# A minibinder against an AraC family regulator

The target is an AraC family transcriptional regulator from Eubacteriales: MFLDMLDLENTKRLNQYVSGQVETIKEIHSLMTSDLKRHYTIKELSKQYLMNTTTLKSVFKAVYGMPIASCMKEYRMKLASNMLLQEDKSISEIAAAVGYKSQSKFTSAFRDIFQILPTAYQKLYRNQ

The starting binder has 64 residues: SKEKAMIKKLQKLGKELKTEEDRKLYILAFGVFLNAIENGNSEKAEELFSLMVSVFERAIKKNQ

The predicted pose of the binder on its target:
């Protein structure tokens, strides 16, 4: 009983220490998703939030389940998929809107996430 | 150094964790610990080290 109570208290205290980092990582994610045309480097984020680059990468992966770059790629592609179905924009315009300067790179990233090309995705699901 | 010994100890503990919940908490806590070391906050780093050893050694024993 005393050991179980000590374990619970120490676990609670440990969780209290980590909660501030979790909130900081959520703020970083919010910052990066607020303006997709703004590209933040790990060094910029590290300096702005006073968290070294190794820690930032590790804690981000623990909170979001994937590396920063992968997380942002998925976010951009999800938004792009909605635009493909709901907006009357060219593939080039959608790519630019979600932060891709190259339609070729956008198309490759979209295929990585959705397993089909943006045009095929649009053809399959638009006006369903 | 004392810091290197603490890091080595925590890394060994991390390799022995078996549940996803324990590994997630370990990764978060180790990040706070390393940040405290980087910022020169010895008191916080030592308290985190003590808490991490206590929590994770018990977690390892419970899963044996």
């Amino acid at each position: 009983m005393f050991l179980d109570m000590l374990d619970l208290e120490n676990t609670k205290r440990l969780n209290q220490y980590v909660s501030g980092q979790v909130e900081t990582i959520k703020e970083i994610h919010s910052l990066m998703t607020s303006d997709l045309k703004r590209h933040y480097t790990i060094k910029e984020l590290s300096k702005q939030y006073l968290m070294n680059t190794t820690t930032l990468k590790s804690v981000f992966k623990a909170v979001y389940g994937m590396p920063i770059a992968s997380c942002m790629k998925e976010y951009r592609m999800k938004l792009a998929s909605n635009m493909l179905l709901q907006e009357d924009k060219s593939i080039s315009e959608i790519a630019a809107a979600v932060g891709y300067k190259s339609q070729s790179k956008f198309t490759s990233a979209f295929r990585d996430i959705f397993q089909i090309l943006p045009t095929a995705y649009q053809k399959l699901y638009r006006n369903q | 150094s004392k810091e290197k010994a603490m890091i080595k100890k925590l890394q060994k503990l991390g390799k022995e964790l078996k549940t996803e919940e324990d590994r997630k908490l370990y990764i978060l806590a180790f990040g706070v610990f390393l940040n405290a070391i980087e910022n020169g906050n010895s008191e916080k780093a030592e308290e985190l080290f003590s808490l991490m050893v206590s929590v994770f050694e018990r977690a390892i024993k419970k899963n044996q």

The site is mostly helical. Binder helices 2 and 3 cover the target's nonpolar Leu14, Val18 and Ala62 and its aromatic Tyr17, with polar contacts to target Asp7, Asn10, Arg13 and Asn52. All structures and outcomes here are computed predictions, and none comes from an experiment.

## The nonpolar center and the Tyr17 flank

The design with binder swaps Leu28Met and Lys44Tyr is predicted to have far lower affinity than the starting binder, which stays the current lead. Leu28 sits among target Val18, Val22 and Ala62, while Lys44 lies against target Tyr17. The variant cannot be placed reliably, so a poorer fit for the longer, unbranched methionine is only a possibility.

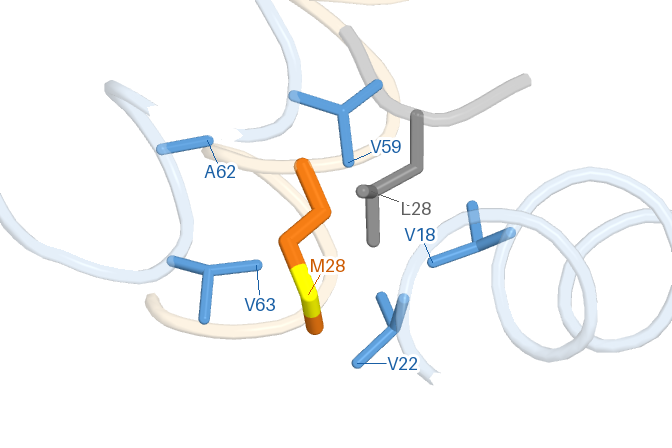
Leu28Met near target Val18, Val22 and Ala62, with the old side chain gray, the new one orange and target residues blue. Each close-up shows one of several predicted models, with close polar atoms joined by dashes; the text counts only contacts that most of the models share.

As modelled, the Leu28Ala and Arg58Glu design may well bind far less tightly than the current lead. No dependable complex emerges. Alanine would leave much of leucine's space empty, and glutamate would put a negative charge near target Asp7 while giving up arginine's hydrogen bond to the target Leu3 backbone.

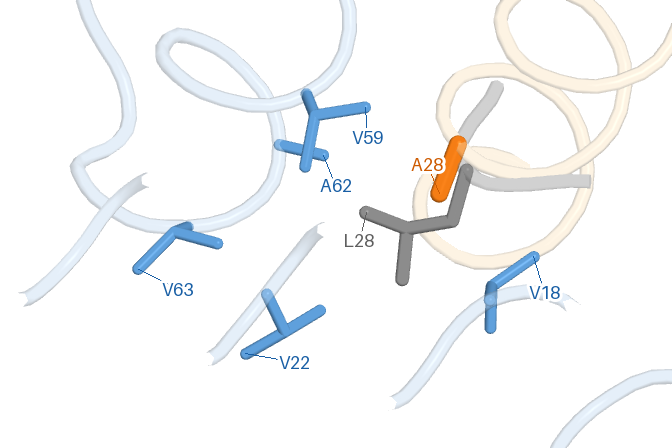
Leu28Ala among target Val18, Val22, Val59, Ala62 and Val63.

With Glu47Gln and Leu48Arg, the complex is expected to form far less readily. Glu47 makes a salt bridge to target Arg13 and a hydrogen bond to target Tyr17, which Leu48 also touches. The new arrangement is uncertain, but removing an acid and adding a base near a target arginine is plausibly unfavorable.

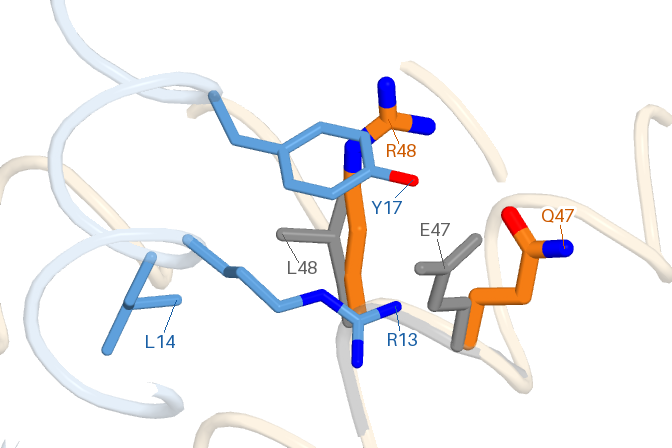
Leu48Arg and Glu47Gln, overlaid on the earlier pose, beside target Arg13, Leu14 and Tyr17.

Combining Asn35Asp with Leu51Glu is predicted to reduce affinity sharply. Asn35 only skims the target, whereas Leu51 nestles among target Asn10, Arg13, Leu14 and Tyr17. Burying a carboxylate there would probably be costly, although no reliable structure is available to check this.

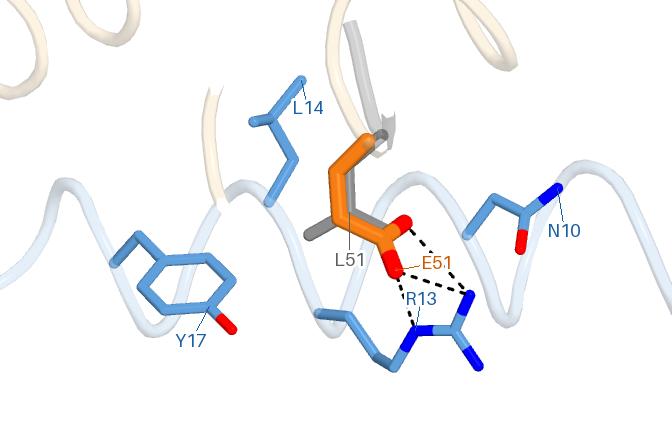
Leu51Glu among target Asn10, Arg13, Leu14 and Tyr17.

The Gly31Ala and Glu47Leu design is predicted to bind less tightly than the current lead. Its placement is unresolved. Leucine cannot keep Glu47's polar bonds, and an added methyl could crowd the spot where Gly31 brushes target Gln21, Thr55 and Val59.

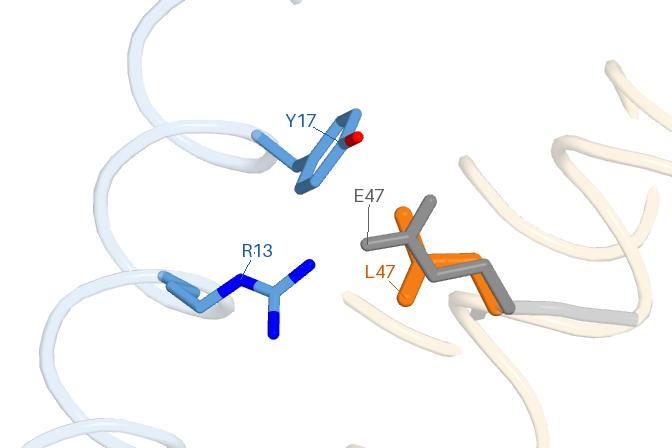
Glu47Leu beside target Arg13 and Tyr17.

## Around target Leu14 and Val18

If the binder takes Leu25Tyr and Glu38Ser, the complex is predicted to form far more readily. Leu25 rests against target Leu14; tyrosine keeps that contact, reaches target Val18 and hydrogen-bonds to both the side chain and backbone of target Asn15. A ring tipped with a hydroxyl seems well suited to this boundary between nonpolar and polar surface. Ser38 gives up Glu38's hydrogen bond to target Asn52 and has no lasting partner.

Elsewhere, binder Lys24 gains contact with target Ala62, including a bond to its backbone, and the binder's Leu28 backbone bonds to target Gln21. Binder Ile27, Leu28 and Val32 each lose some packing. The tyrosine is a tempting explanation, but neither swap is tested alone. Both carry forward in the new current lead.

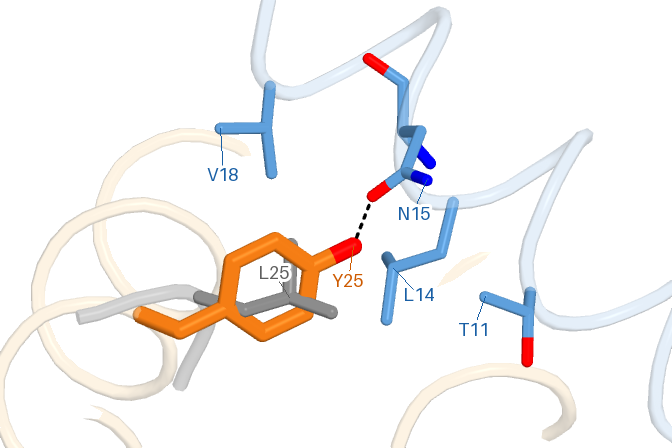
Leu25Tyr beside target Thr11, Leu14, Asn15 and Val18.

Relative to this lead, Leu28Ala with Leu51Tyr is predicted to reduce affinity greatly. The binder has no well-defined position. Alanine may fall short of target Val18 and Ala62, while tyrosine may be too bulky for Leu51's place between target Leu14 and Tyr17.

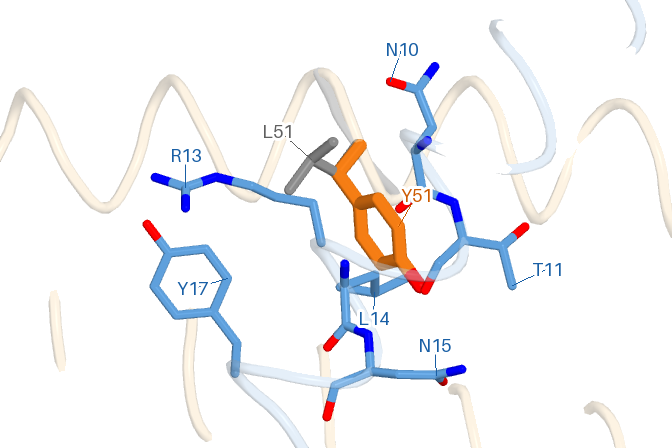
Leu51Tyr, overlaid on the earlier pose, near target Asn10, Arg13, Leu14 and Tyr17.

The Phe56Tyr and Arg58Gly design is expected to bind far less tightly. Either ring at binder position 56 merely grazes target Leu14. In the current lead, Arg58 forms a salt bridge with target Asp7; glycine loses it and may also loosen the helix. Binder Lys24 loses its hydrogen bond too, though binder Asn35 gains one to the target Leu50 backbone.

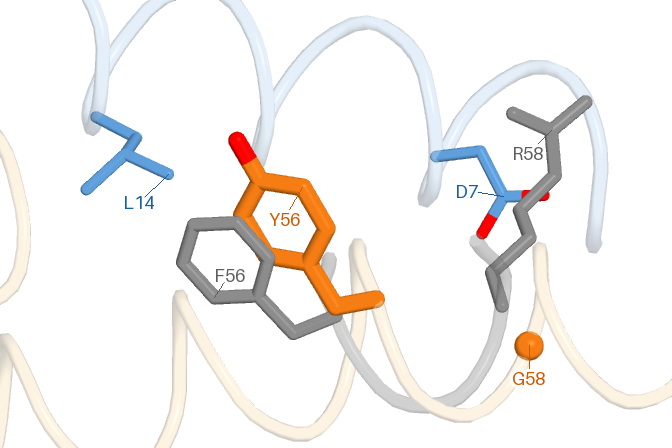
Arg58Gly and Phe56Tyr with target Asp7 and Leu14.

With Tyr25Met and Ala29Tyr, the complex is expected to form much less readily. Methionine lacks the hydroxyl that can bond to target Asn15, and a large ring may not fit where Ala29 meets target Leu14. Both reasons are inferences, since the variant's position is unclear.

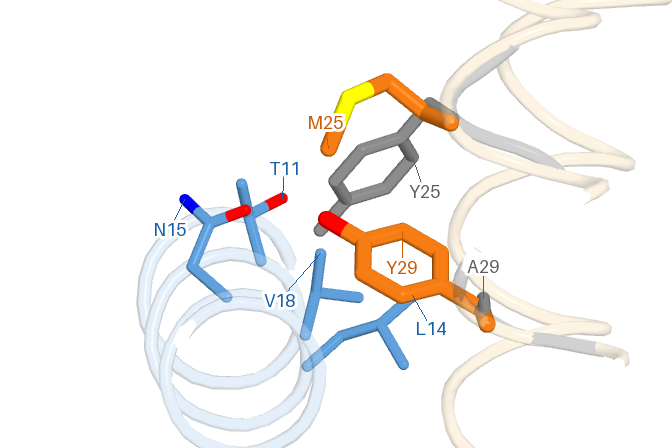
Ala29Tyr and Tyr25Met, overlaid on the earlier pose, near target Leu14, Asn15 and Val18.

Pairing Leu28Met with Leu51Trp is predicted to cut affinity steeply. Both positions stay hydrophobic, yet no trustworthy complex results. Shape may therefore matter where Leu28 meets target Val18 and Ala62, where Leu51 meets target Leu14 and Tyr17, or at both.

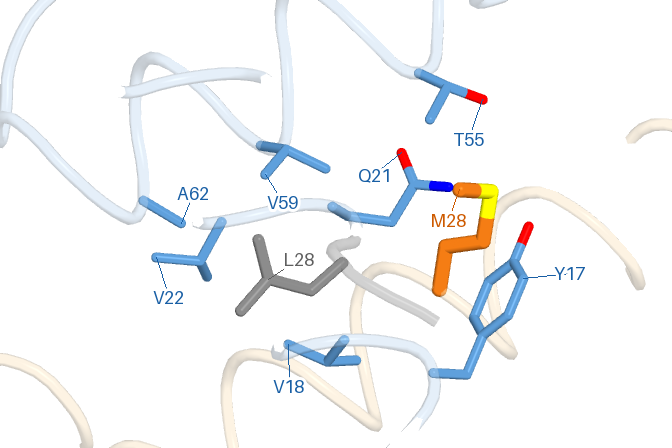
Leu28Met near target Val18, Gln21, Val22, Val59 and Ala62.

As modelled, the Leu28Phe and Arg58Asp design may well bind far more weakly than the current lead. Phenylalanine reaches further than leucine, adding target Val22, Val59 and Val63. Aspartate, however, loses the salt bridge to target Asp7 and may repel it, and the binder's Val32 backbone loses its bond to target Gln21. Wider nonpolar contact does not rescue the pair.

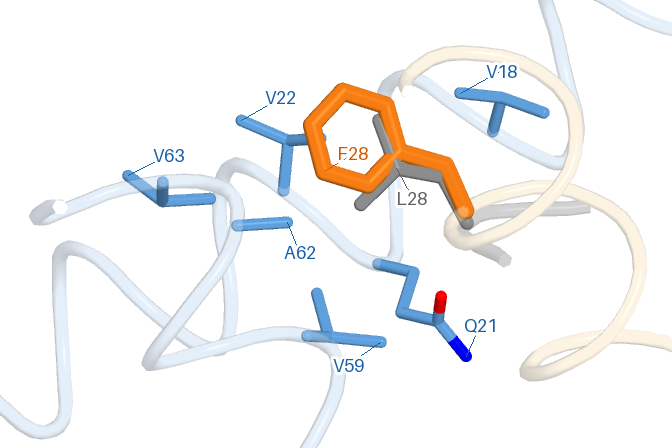
Leu28Phe among target Val18, Val22, Val59, Ala62 and Val63.

If the binder takes Val32Ile and Phe56Tyr, the complex is predicted to form far less readily. Isoleucine keeps target Tyr17 and Gln21 and adds target Val18, while Tyr56 loses phenylalanine's faint contact. Binder Lys24 parts from target Ala62 and binder Ala29 from target Leu14, suggesting that small additions of bulk shift how helix 2 sits.

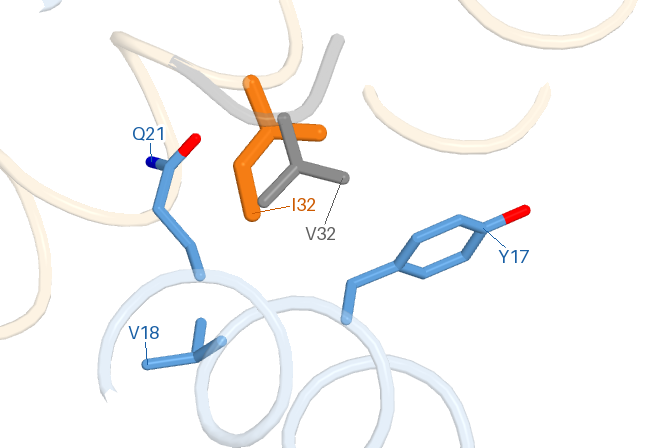
Val32Ile beside target Tyr17, Val18 and Gln21.

## The target loop and the Ala62 edge

Together, Tyr25Arg and Asn35Trp are predicted to lower affinity greatly. A flexible, charged chain replaces the ring covering target Leu14 and Val18, and a bulky indole replaces the small amide beside target Met51. Either could disrupt the fit, but the structure is too uncertain to tell.

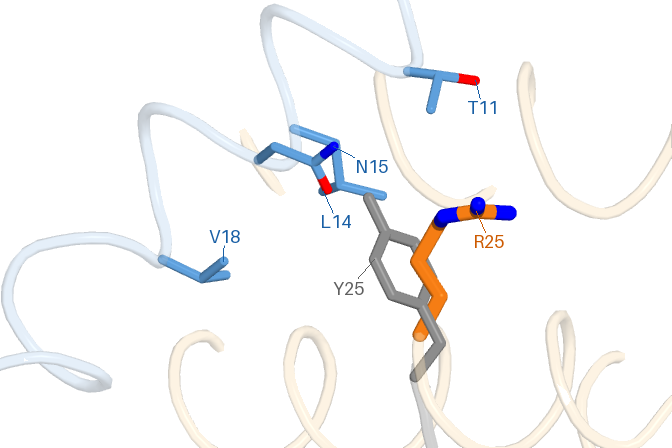
Tyr25Arg beside target Thr11, Leu14, Asn15 and Val18.

The Lys24Gln and Lys44Pro design is predicted to bind much less tightly. Glutamine loses the hydrogen bond to target Ala62 and hardly reaches it. Proline only grazes target Tyr17, which lysine lies against, and may distort helix 3. The binder's Leu28 backbone also loses its bond to target Gln21, and new contacts with target Leu50 and Asn52 do not compensate.

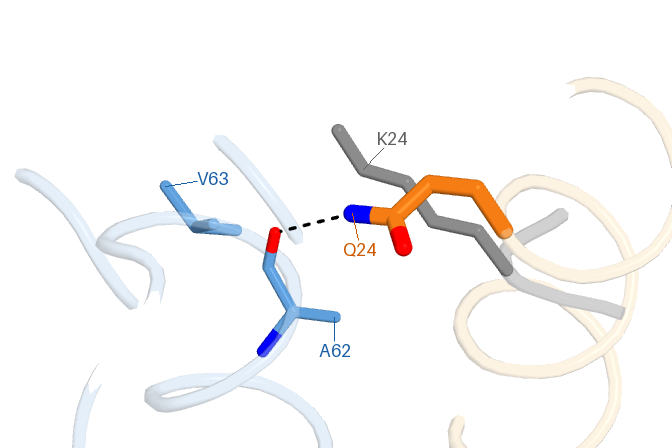
Lys24Gln beside target Ala62 and Val63.

With Leu34His and Asn39Gln, the complex is expected to form more readily. Leu34 only brushes target Thr55, whereas histidine hydrogen-bonds to target Asn52. Glutamine, a methylene longer than asparagine, turns a glancing contact with target Leu50 into a bond to its backbone. Binder Asn35 gains bonds to both of these target residues and binder Ser38 to target Asn52, although binder Lys24 loses its bond to target Ala62.

Loops often expose unpaired backbone groups, which may explain why polar side chains suit this region. The swaps share the credit, and both join the current lead.

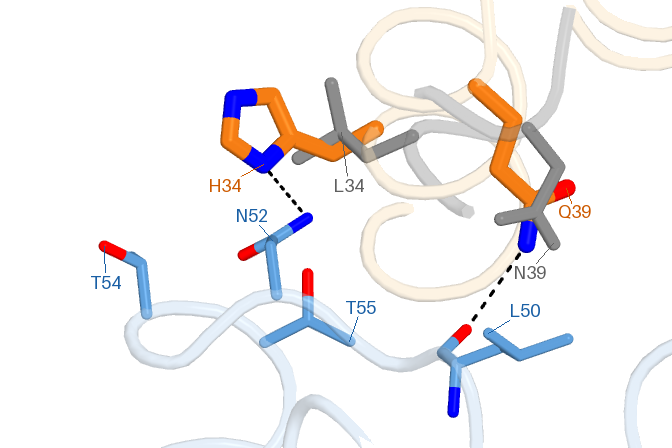
Leu34His and Asn39Gln near target Leu50, Asn52, Thr54 and Thr55.

Compared with that lead, Ile27Pro plus Asn35Met is predicted to reduce affinity sharply. Proline trades contact with target Ser58 for target Ala62 and may strain helix 2. Methionine touches target Met51 and Thr55 but cannot reproduce Asn35's hydrogen bonds. Binder Ser38 and Gln39 lose their bonds to the loop as well, suggesting an interdependent network.

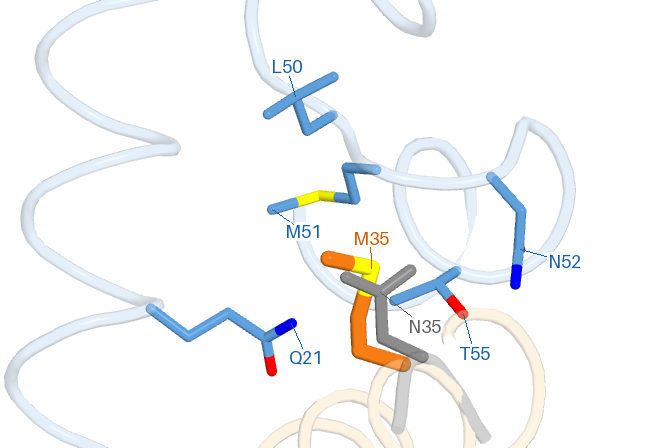
Asn35Met near target Leu50, Met51, Asn52 and Thr55.

## The Leu14 and Tyr17 face

The Ala29Val and Leu48Ile design is expected to bind far less tightly than the current lead. Valine keeps target Leu14 and adds target Val18, and isoleucine still meets target Tyr17, so their own contacts do not explain the drop. Their branching near the backbone may displace neighbors: binder Tyr25 loses target Val18, binder Leu51 loses target Tyr17, and binder Asn35 loses its bond to target Leu50. Binder Arg58 does gain a salt bridge to target Asp4.

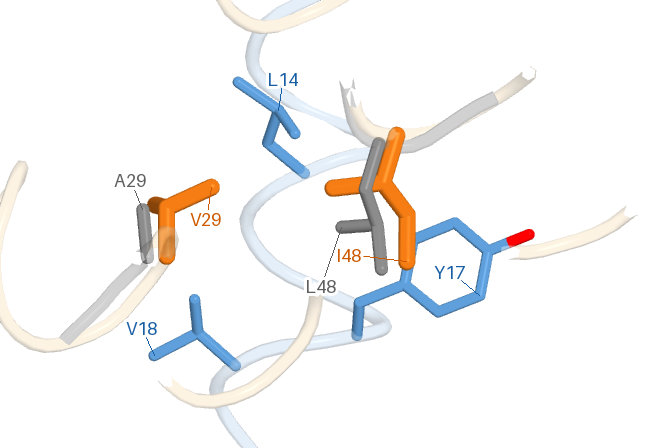
Ala29Val and Leu48Ile with target Leu14, Tyr17 and Val18.

If the binder takes Leu48Val and Leu51Phe, the complex is predicted to form far less readily. Both leucines lie against target Tyr17. Shortening one and enlarging the other may spoil that fit, though the variant yields no reliable contacts to examine.

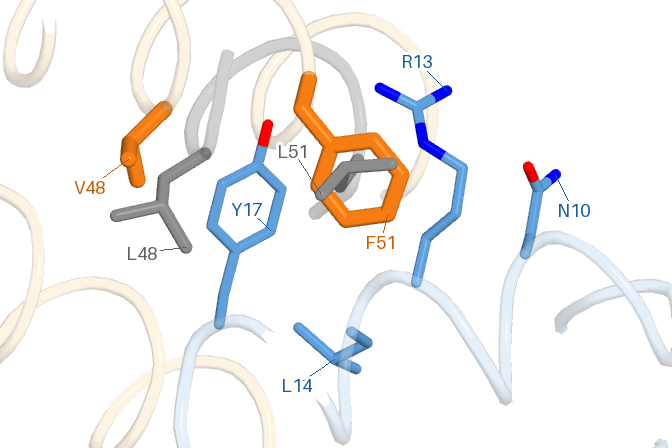
Leu51Phe and Leu48Val near target Asn10, Arg13, Leu14 and Tyr17.

## The whole interface

The best design carries Leu25Tyr, Leu34His, Glu38Ser and Asn39Gln: SKEKAMIKKLQKLGKELKTEEDRKYYILAFGVFHNAISQGNSEKAEELFSLMVSVFERAIKKNQ

Its interface is modelled with confidence, and it is predicted to bind far better than the starting binder.

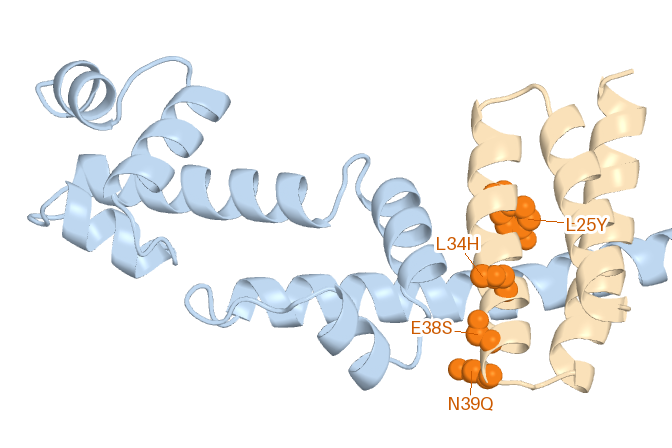
The final complex, with the target pale blue, the binder pale orange and the side chains that differ from the start as orange spheres.

The predictions favor a closely fitted nonpolar center, with binder Leu28 against target Val18, Val59 and Ala62, and binder Ala29, Val32, Leu48 and Leu51 along target Leu14 and Tyr17. At binder position 25, they favor a tyrosine that covers nonpolar surface while bonding to target Asn15.

Around that center, the preferred partners are polar. Binder His34, Asn35, Ser38 and Gln39 hydrogen-bond to the target loop from Leu50 to Asn52. Binder Glu47 and Arg58 complement target Arg13 and Asp7, and binder Lys24 and Lys44 lie against target Ala62 and Tyr17.

The predictions disfavor designs that resize or charge the central side chains, remove the salt bridges or loop bonds, or put proline or glycine into the contacting helices. Because every design pairs its swaps, these preferences are firmer for the combinations than for any single position.